User: The target is a vWA domain-containing protein from Streptosporangiales, possibly just one domain of it: MQPDYESEYDERAGQGDGGTVAGLPTYLVLDSSGSMKPFEALLNKTLTEVVDTVYASPKVSDFIRLSIVSFNTSPHLILPMIDIAELTGLPEVTCGGMTSYGAMFELLRERIEQDIADLSAKGVRAYRPVVFLLTDGIPSDGGTWLSSYQALRDPGWRPRPDIISYGFGDASDTVLEKVSTLAAYIAKTGNEEQNKTALSEALKSVLNSLVASAEAQQIQVPQHVEGYTSVPLVYVD
The starting design is a 79-residue minibinder: MTLKEEEKRLKNKIADIEPILEDLAKMIKEAEDNGDDEEAKAFKEEYKFFKESLKITKKELKEVEEEIADDDDDDDDDD

Predicted starting complex, target first:
Amino acid sequence: MQPDYESEYDERAGQGDGGTVAGLPTYLVLDSSGSMKPFEALLNKTLTEVVDTVYASPKVSDFIRLSIVSFNTSPHLILPMIDIAELTGLPEVTCGGMTSYGAMFELLRERIEQDIADLSAKGVRAYRPVVFLLTDGIPSDGGTWLSSYQALRDPGWRPRPDIISYGFGDASDTVLEKVSTLAAYIAKTGNEEQNKTALSEALKSVLNSLVASAEAQQIQVPQHVEGYTSVPLVYVD
Amino acid sequence: MTLKEEEKRLKNKIADIEPILEDLAKMIKEAEDNGDDEEAKAFKEEYKFFKESLKITKKELKEVEEEIADDDDDDDDDD
Repeated sequence: MQPDYESEYDERAGQGDGGTVAGLPTYLVLDSSGSMKPFEALLNKTLTEVVDTVYASPKVSDFIRLSIVSFNTSPHLILPMIDIAELTGLPEVTCGGMTSYGAMFELLRERIEQDIADLSAKGVRAYRPVVFLLTDGIPSDGGTWLSSYQALRDPGWRPRPDIISYGFGDASDTVLEKVSTLAAYIAKTGNEEQNKTALSEALKSVLNSLVASAEAQQIQVPQHVEGYTSVPLVYVD
Repeated sequence: MTLKEEEKRLKNKIADIEPILEDLAKMIKEAEDNGDDEEAKAFKEEYKFFKESLKITKKELKEVEEEIADDDDDDDDDD
């Protein structure tokens, strides 16, 4: 008899839900600002590996509903949340420009709203979405992004995402502490080789989390990320 | 990390937080002027968060700068 953890599902999803397939809406959000230019080739190669690994297994791709967003001066939808049969390849991420957090959070809110509706129409019962944010810098838009962040995290908005962040280079542990809900990781890096290693380890951690989450049928937050230190969150208040 | 590297890191962190506080102050005032008390309250909580981070960072920087000054003055104590 396979254990059936319906009690946890039923408590979270409500009773009488006819949804037969659960899914985790997952947003990989990548800083592609000008400081990321030296890592552009590595980023694109590793993104291809993440996508290929997720879609290589129906068990993973049926549960992990992946979308990829890059952002610099503006956000870019690199991979819309599509079925495996529709996947034909990825546009390349081009690095340059600023690090606009506000526009990125606005796009995420719009995409999550649309994607949850689309998943519901397909009979997929969506878990709370998760965002994996990777960045090597600070917001270039001062504090004005906080308005868009508050809209994204509005307690009255049911599909508000959880956020796991990875920062290296010039990333701000204060900003990551503010935006992250499940975990935040910071790597204190000072040169290009250290930055490349930190980027690779972050994307490896994301991939391992996605595979583990599909196996467990619920989000599996990374517990340790090589080369990173965990940023304490919120609970000191 | 050397003391000078830590000093630079802390100065950069202060420079990163200060624009956020400036924008939050404006956003709080705008929300109050519009009568949006819930929005103003939310931005005030954000302001408190970044203000506390700034306060802690400035304290850390002062401590590091005192250690640097002690090292610079102390080359002959042990003749």
Where do they meet?

Expert: Two binder helices lie across target loops and helices. Helix 1 runs past the target's Lys188, Asp173, Ile138 and the stretch from Gly143 to Leu146. Helix 2 faces the target's Trp145 to Gln150 and Thr174 to Lys178. All structures and effects on binding here are computed, not measured.

User: What happens if the binder takes Ile20 to Ala, Asp23 to Tyr, Phe50 to Ile and Ser53 to Ala?

Expert: It is predicted to bind far worse, with no reliable placement on the target. Originally, Ile20 rests on the target's Gly143, Asp23 hydrogen-bonds to that glycine's backbone, Phe50 lies against Trp145, Leu146, Thr174 and Lys178, and Ser53 hydrogen-bonds to Thr174. Lost packing and lost polar groups could both contribute. The start remains the working design.

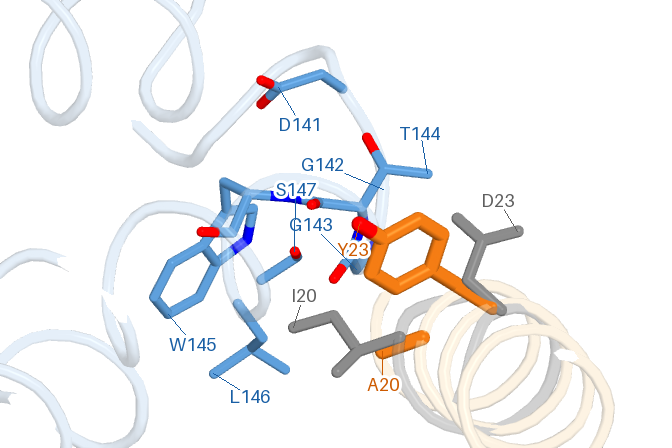
Asp23 to Tyr and Ile20 to Ala, laid onto the earlier pose near target Gly143 and Thr144, with old side chains gray, new ones orange and target residues blue. The close-ups each come from a single predicted structure, whose polar contacts are dashed; only those that persist from model to model count as bonds in the text.

User: How about Asp16 to Met, Ala42 to Tyr, Phe43 to Thr and Glu46 to Ala?

Expert: These swaps are predicted to destabilize the complex severely, leaving the pose uncertain. Asp16 normally touches the target's Ile138, while Ala42's backbone, Phe43 and Glu46 all meet its Gln150. Glu46 also forms a salt bridge with the target's Lys178, which alanine cannot do, though no single swap can be blamed.

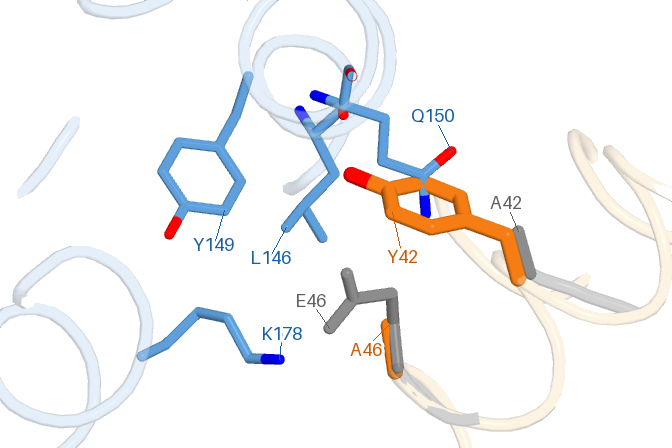
Ala42 to Tyr and Glu46 to Ala, overlaid on the earlier pose beside target Gln150 and Lys178.

User: And Ile20 to Asn, Met27 to Tyr and Glu46 to Arg?

Expert: This design comes out far behind in the prediction and has no dependable pose. Arginine would put a positive charge by the target's Lys178, where glutamate supplies a negative one. The other swaps may disturb helix 1, where Ile20 and Met27 cover the target's Gly143 and Thr144.

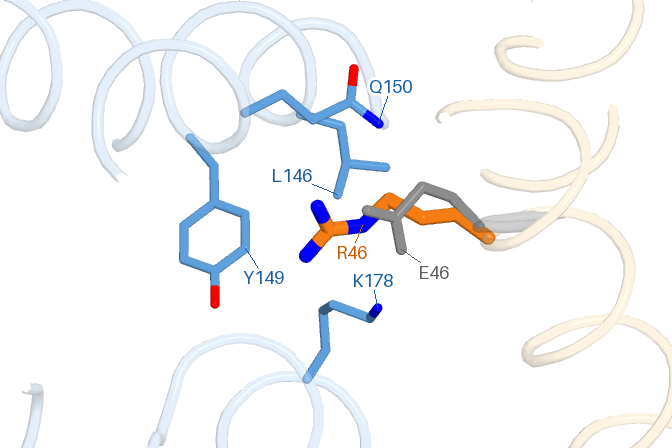
Glu46 to Arg, superposed on the earlier pose near target Leu146, Gln150 and Lys178.

User: What do Pro19 to Ala, Asp23 to Glu, Phe43 to Met and Phe49 to Leu do?

Expert: They are predicted to weaken binding greatly, and the binder shifts. Ala19 reaches the target's Gly142 and Glu23 its Leu146, but the hydrogen bond to Gly143 disappears. Met43 only grazes the target's Gln150, and Leu49 gives up phenylalanine's contacts with Thr174, Glu177 and Lys178. The binder's Ile20, Leu24 and Met27 lose their packing too. New contacts, including a salt bridge from binder Lys8 to target Asp170, apparently cannot compensate.

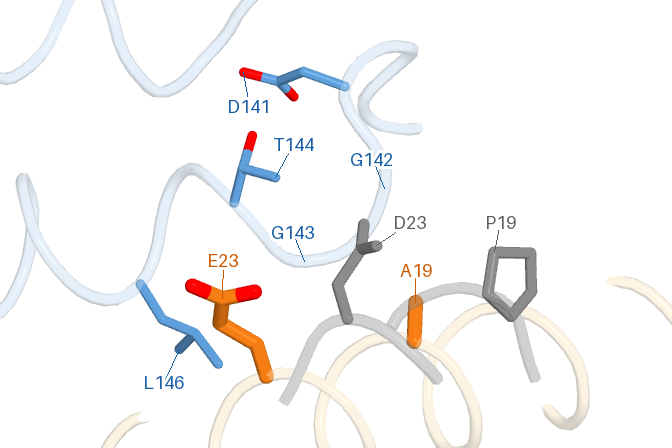
Asp23 to Glu and Pro19 to Ala, with target Gly142, Gly143, Thr144 and Leu146.

User: Suppose we take Arg9 to Phe, Asp16 to Asn and Phe50 to Leu?

Expert: The binder is predicted to bind much worse, and its position is unresolved. Removing Arg9's charge near the target's Lys188 might ease repulsion, and Asn16 keeps aspartate's size beside Ile138. Leucine, however, lacks the broad ring that Phe50 sets against the target's Trp145 and Leu146. That is a plausible cause, though not an isolated one.

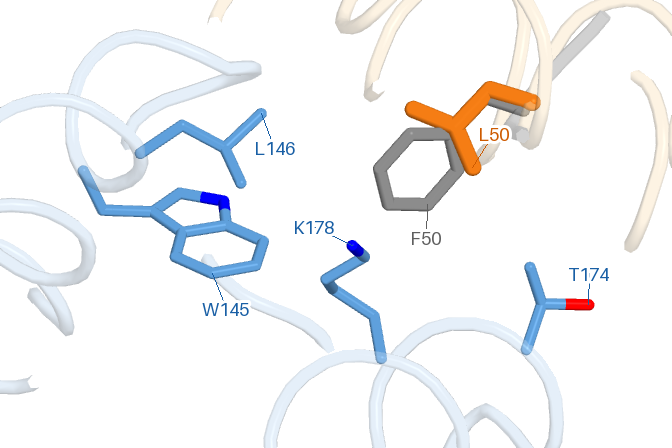
Phe50 to Leu, placed on the earlier pose among target Trp145, Leu146, Thr174 and Lys178.

User: What about Lys13 to Leu, Asp23 to Lys, Phe43 to Trp and Glu46 to Asp?

Expert: That set is predicted to impair binding heavily, with no trustworthy pose. Leucine cannot keep Lys13's salt bridge to the target's Asp173, and Lys23 reverses the charge beside Gly143. Trp43 adds bulk where phenylalanine meets the target's Ser147 and Gln150, while Asp46 may be too short to span Gln150 and Lys178.

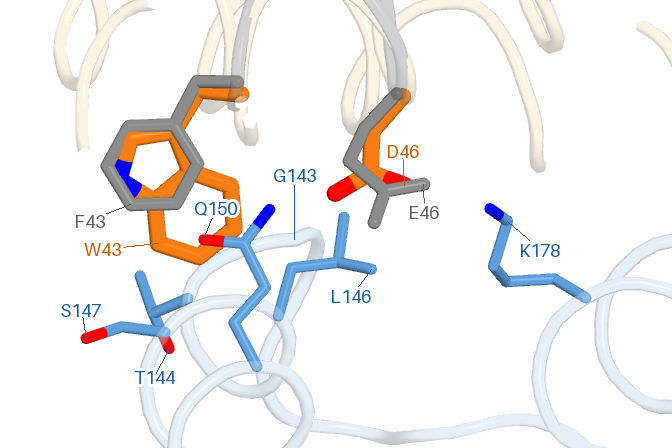
Glu46 to Asp and Phe43 to Trp, mapped onto the earlier pose near target Ser147, Gln150 and Lys178.

User: How do Ala42 to Gln and Phe49 to Tyr fare?

Expert: They come out far behind in the prediction. Tyr49 gains a hydrogen bond to the target's Glu177 and still touches Lys178, but no longer packs against Thr174 or Glu177. Position 42 loses its backbone hydrogen bond to the target's Gln150, and Glu46 stops packing against Lys178. A new hydrogen bond seems a poor trade for that fit.

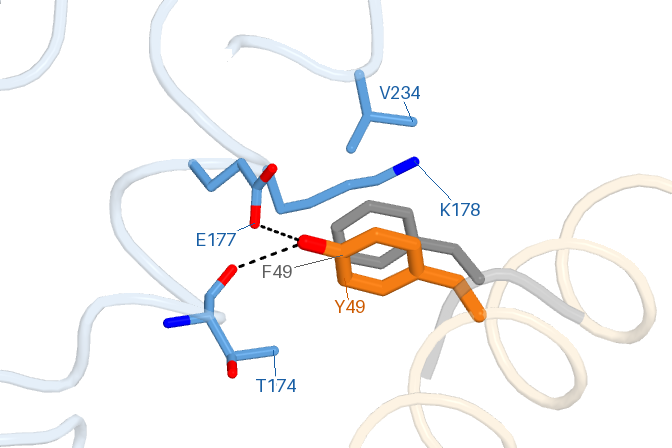
Phe49 to Tyr beside target Thr174, Glu177 and Lys178.

User: And Asn12 to Arg with Ile17 to His?

Expert: The pair is predicted to improve binding, and this becomes the working design. Asn12 has no lasting target contact, whereas the long, positive arginine forms a salt bridge with Asp170 in a target loop. His17, like isoleucine, merely brushes the target's Thr174. The bridge is the likelier explanation, although the swaps come together.

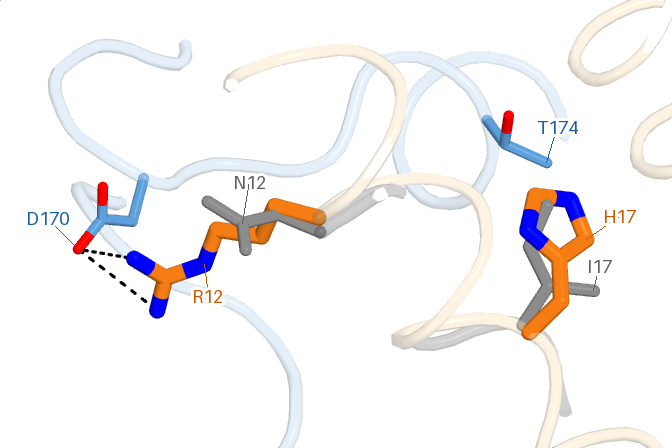
Asn12 to Arg and Ile17 to His, with target Asp170 and Thr174.

User: From there, what about Lys13 to Phe, Ile20 to Leu, Glu46 to Gln and Phe50 to Gln?

Expert: They are predicted to destabilize the complex badly, and no convincing pose emerges. The charges that pair with the target's Asp173 and Lys178 both vanish. Leu20 changes the shape over the target's Gly143, and Gln50 puts a polar amide against its hydrophobic Trp145 and Leu146. Any of these could matter.

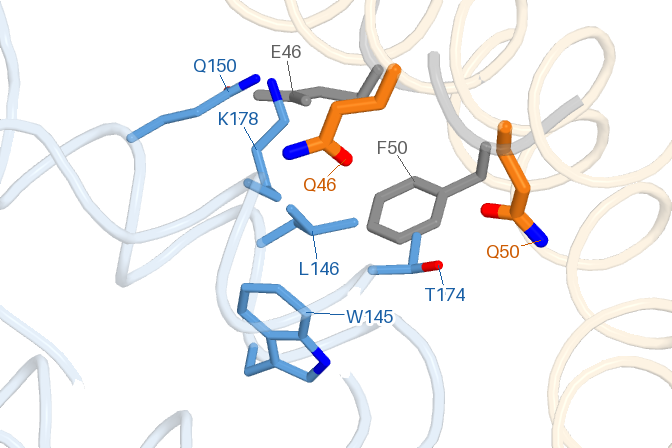
Glu46 to Gln and Phe50 to Gln, set on the earlier pose near target Trp145, Gln150 and Lys178.

User: What comes of Ala42 to Asn, Glu45 to Asp, Glu52 to Arg and Ile56 to Arg?

Expert: This design is predicted to bind better and takes over as the working design. Arg56 forms a salt bridge with the target's Glu177, where isoleucine had no stable contact. Position 42 only skims the target's Gln150 before and after, positions 45 and 52 make no lasting contact, and binder Met1 leaves target Lys188. The new charge pair probably helps, but the gain belongs to the set.

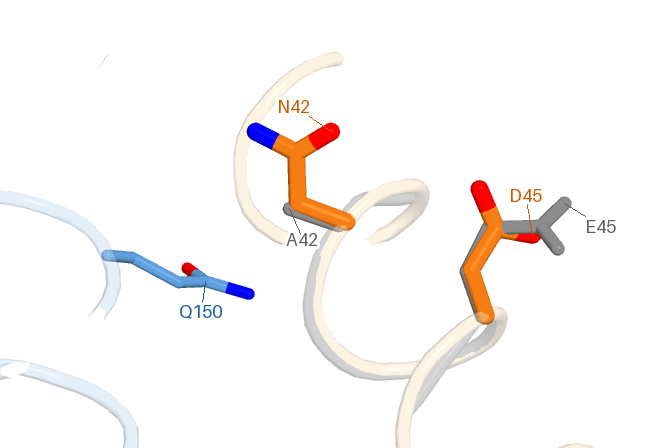
Ala42 to Asn and Glu45 to Asp, with target Gln150.

User: How about Asp16 to Ala, Leu24 to Val and Phe50 to Val?

Expert: Together they are predicted to weaken binding sharply, leaving the placement in doubt. Each shrinks a side chain that rests on the target: Asp16 on Ile138, Leu24 on Leu146, and Phe50 on Trp145 and its neighbours. Valine also favors helices less than leucine, so both packing and helix stability may suffer.

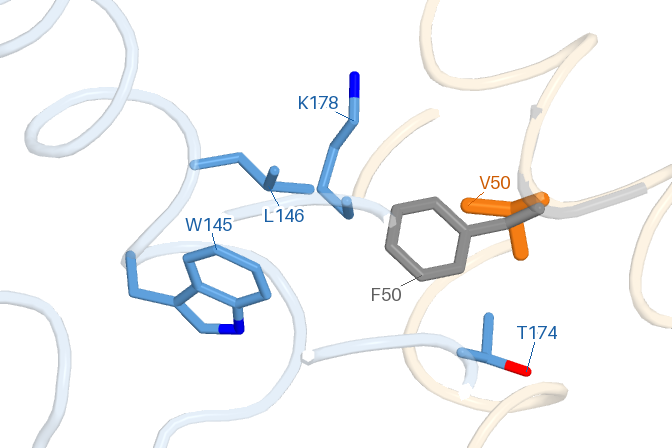
Phe50 to Val, overlaid on the earlier pose by target Trp145, Leu146, Thr174 and Lys178.

User: And Lys13 to His, Asp16 to Asn and Glu39 to Lys?

Expert: This one comes out ahead in the prediction, so it is the new working design. His13 trades lysine's salt bridge with the target's Asp173 for hydrogen bonds to Asp170, including its backbone, and packing against Ser172. Asn16 stays on the target's Ile138, and position 39 has no stable contact either way. Binder Met1 settles on target Lys188 and Thr189, while Met27 leaves Ser147. Histidine's fit to the loop may explain the gain. Asn16 also appeared in an earlier losing design, so a set's outcome need not describe each member.

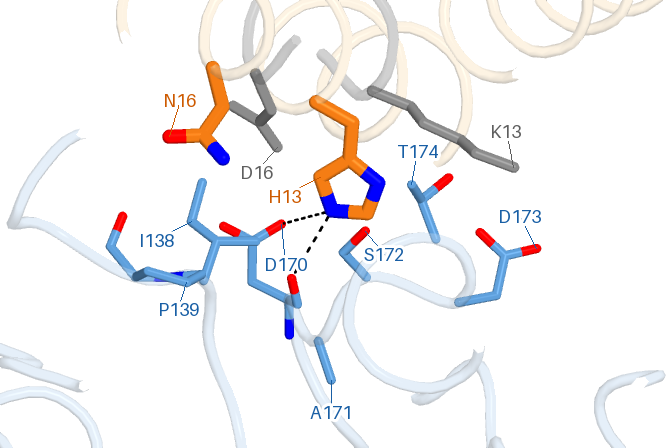
Lys13 to His and Asp16 to Asn, near target Ile138, Asp170, Ser172 and Asp173.

User: What happens with Asn16 to Asp, Asp23 to Ser and Leu24 to Phe?

Expert: The design is predicted to bind far worse, without a credible pose. Asp16 by the target's Ile138 served in earlier working designs, so suspicion falls more on the others. Serine may not reach the target's Gly143 backbone as aspartate does, and phenylalanine may crowd Leu146.

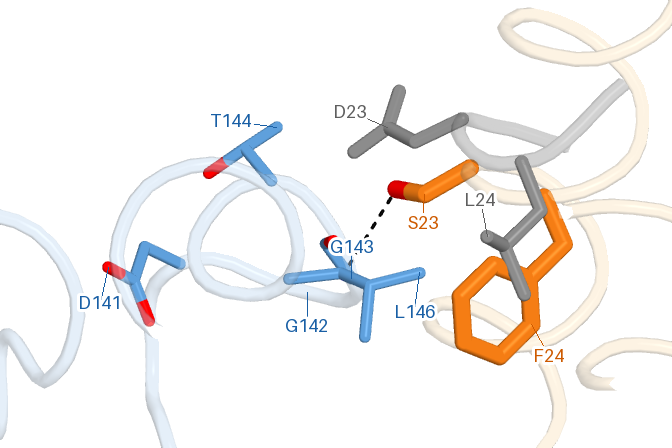
Asp23 to Ser and Leu24 to Phe, with target Gly143, Thr144 and Leu146.

User: What about Met1 to Leu, Asn16 to Asp, Glu46 to Gly and Arg56 to Ile?

Expert: These are predicted to impair binding severely, and the pose is again uncertain. Neither Gly46 nor Ile56 can keep the salt bridges to the target's Lys178 and Glu177, and glycine may loosen helix 2. Any effect of altering Met1, on the target's Lys188 and Thr189, or Asn16, on Ile138, cannot be separated out.

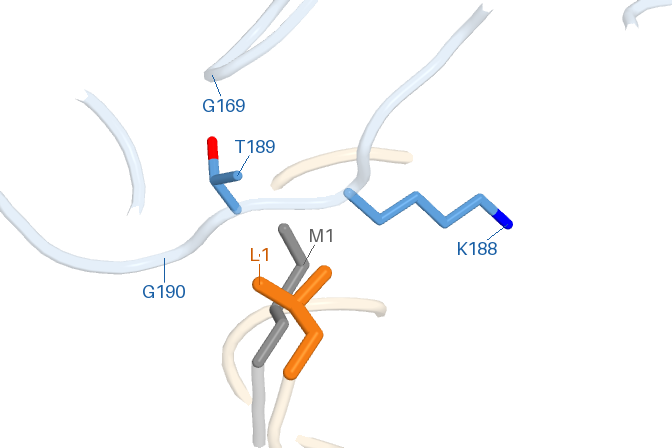
Met1 to Leu, laid onto the earlier pose beside target Lys188 and Thr189.

User: How do Asn16 to His and Asp23 to Leu do?

Expert: They are predicted to weaken binding greatly. His16 touches the target's Pro139 as well as Ile138. Leu23 still lies on Gly143 and Thr144 but cannot make aspartate's hydrogen bond. Binder Met27 comes off target Thr144, and Phe43 off Ser147 and Gln150, suggesting that the missing bond helps seat both helices, though His16 could share the blame.

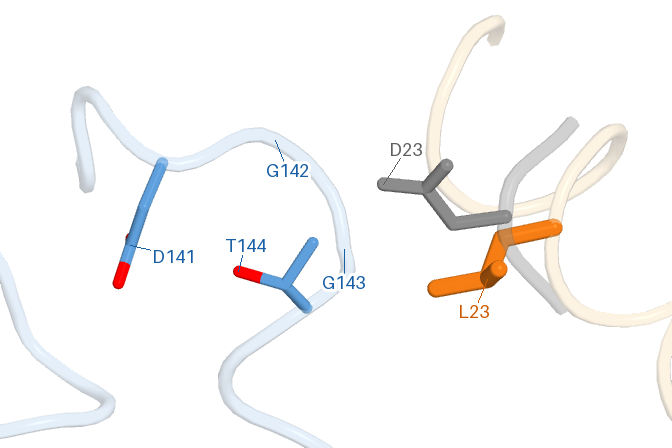
Asp23 to Leu beside target Gly143 and Thr144.

User: And Arg9 to Glu, Ile20 to Leu and Leu24 to Val?

Expert: This design comes out far behind in the prediction, with no settled pose. Glutamate might seem to suit the target's nearby Lys188, but in the working design Arg9 donates hydrogen bonds to the backbone of Gly169 and Ala171, which glutamate cannot replace. The other swaps may spoil packing on the target's Gly143 and Leu146.

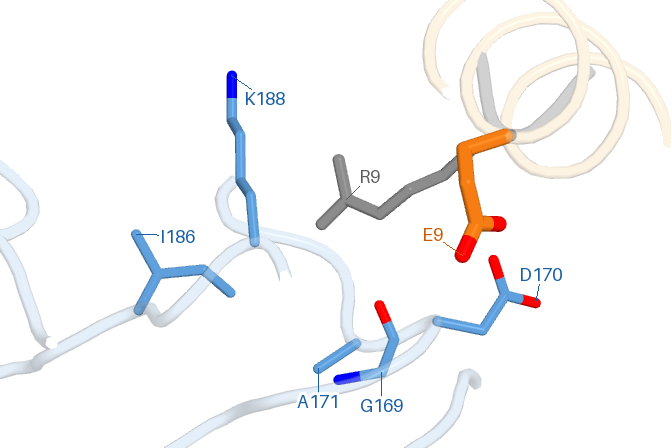
Arg9 to Glu, superposed on the earlier pose near target Gly169, Ala171 and Lys188.

User: Which design is best overall?

Expert: The one carrying Arg12, His13, Asn16, His17, Lys39, Asn42, Asp45, Arg52 and Arg56. It has a confidently modelled interface and is predicted to bind far better than the start: MTLKEEEKRLKRHIANHEPILEDLAKMIKEAEDNGDDEKAKNFKDEYKFFKRSLKRTKKELKEVEEEIADDDDDDDDDD

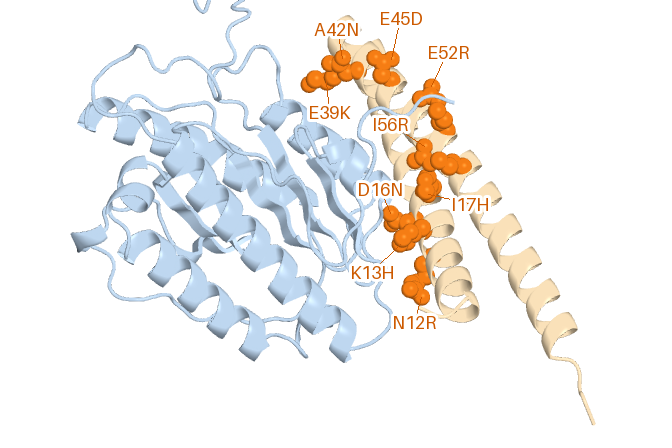
The final complex, with the target pale blue, the binder pale orange and side chains that differ from the start as orange spheres.

User: So what does this target want from a binder?

Expert: The predictions favor keeping the central fit. On helix 2, that means aromatic Phe50 against the target's Trp145 and Leu146, flanked by Phe43 and Phe49, with acidic Glu46 spanning Gln150 and Lys178 and small, polar Ser53 bonding to Thr174. On helix 1, hydrophobic Ile20, Leu24 and Met27 cover the target's Gly143, Leu146 and Thr144, while Asp23 bonds to Gly143's backbone.

Around that centre, they favor positive or hydrogen-bonding side chains: Arg9, Arg12 and His13 at the target's Gly169 to Ser172 loop, and Arg56 opposite its Glu177. They disfavor shrinking or reshaping the central side chains and replacing Asp23 or Glu46, even conservatively. Because every design combines swaps, each position's role remains an inference.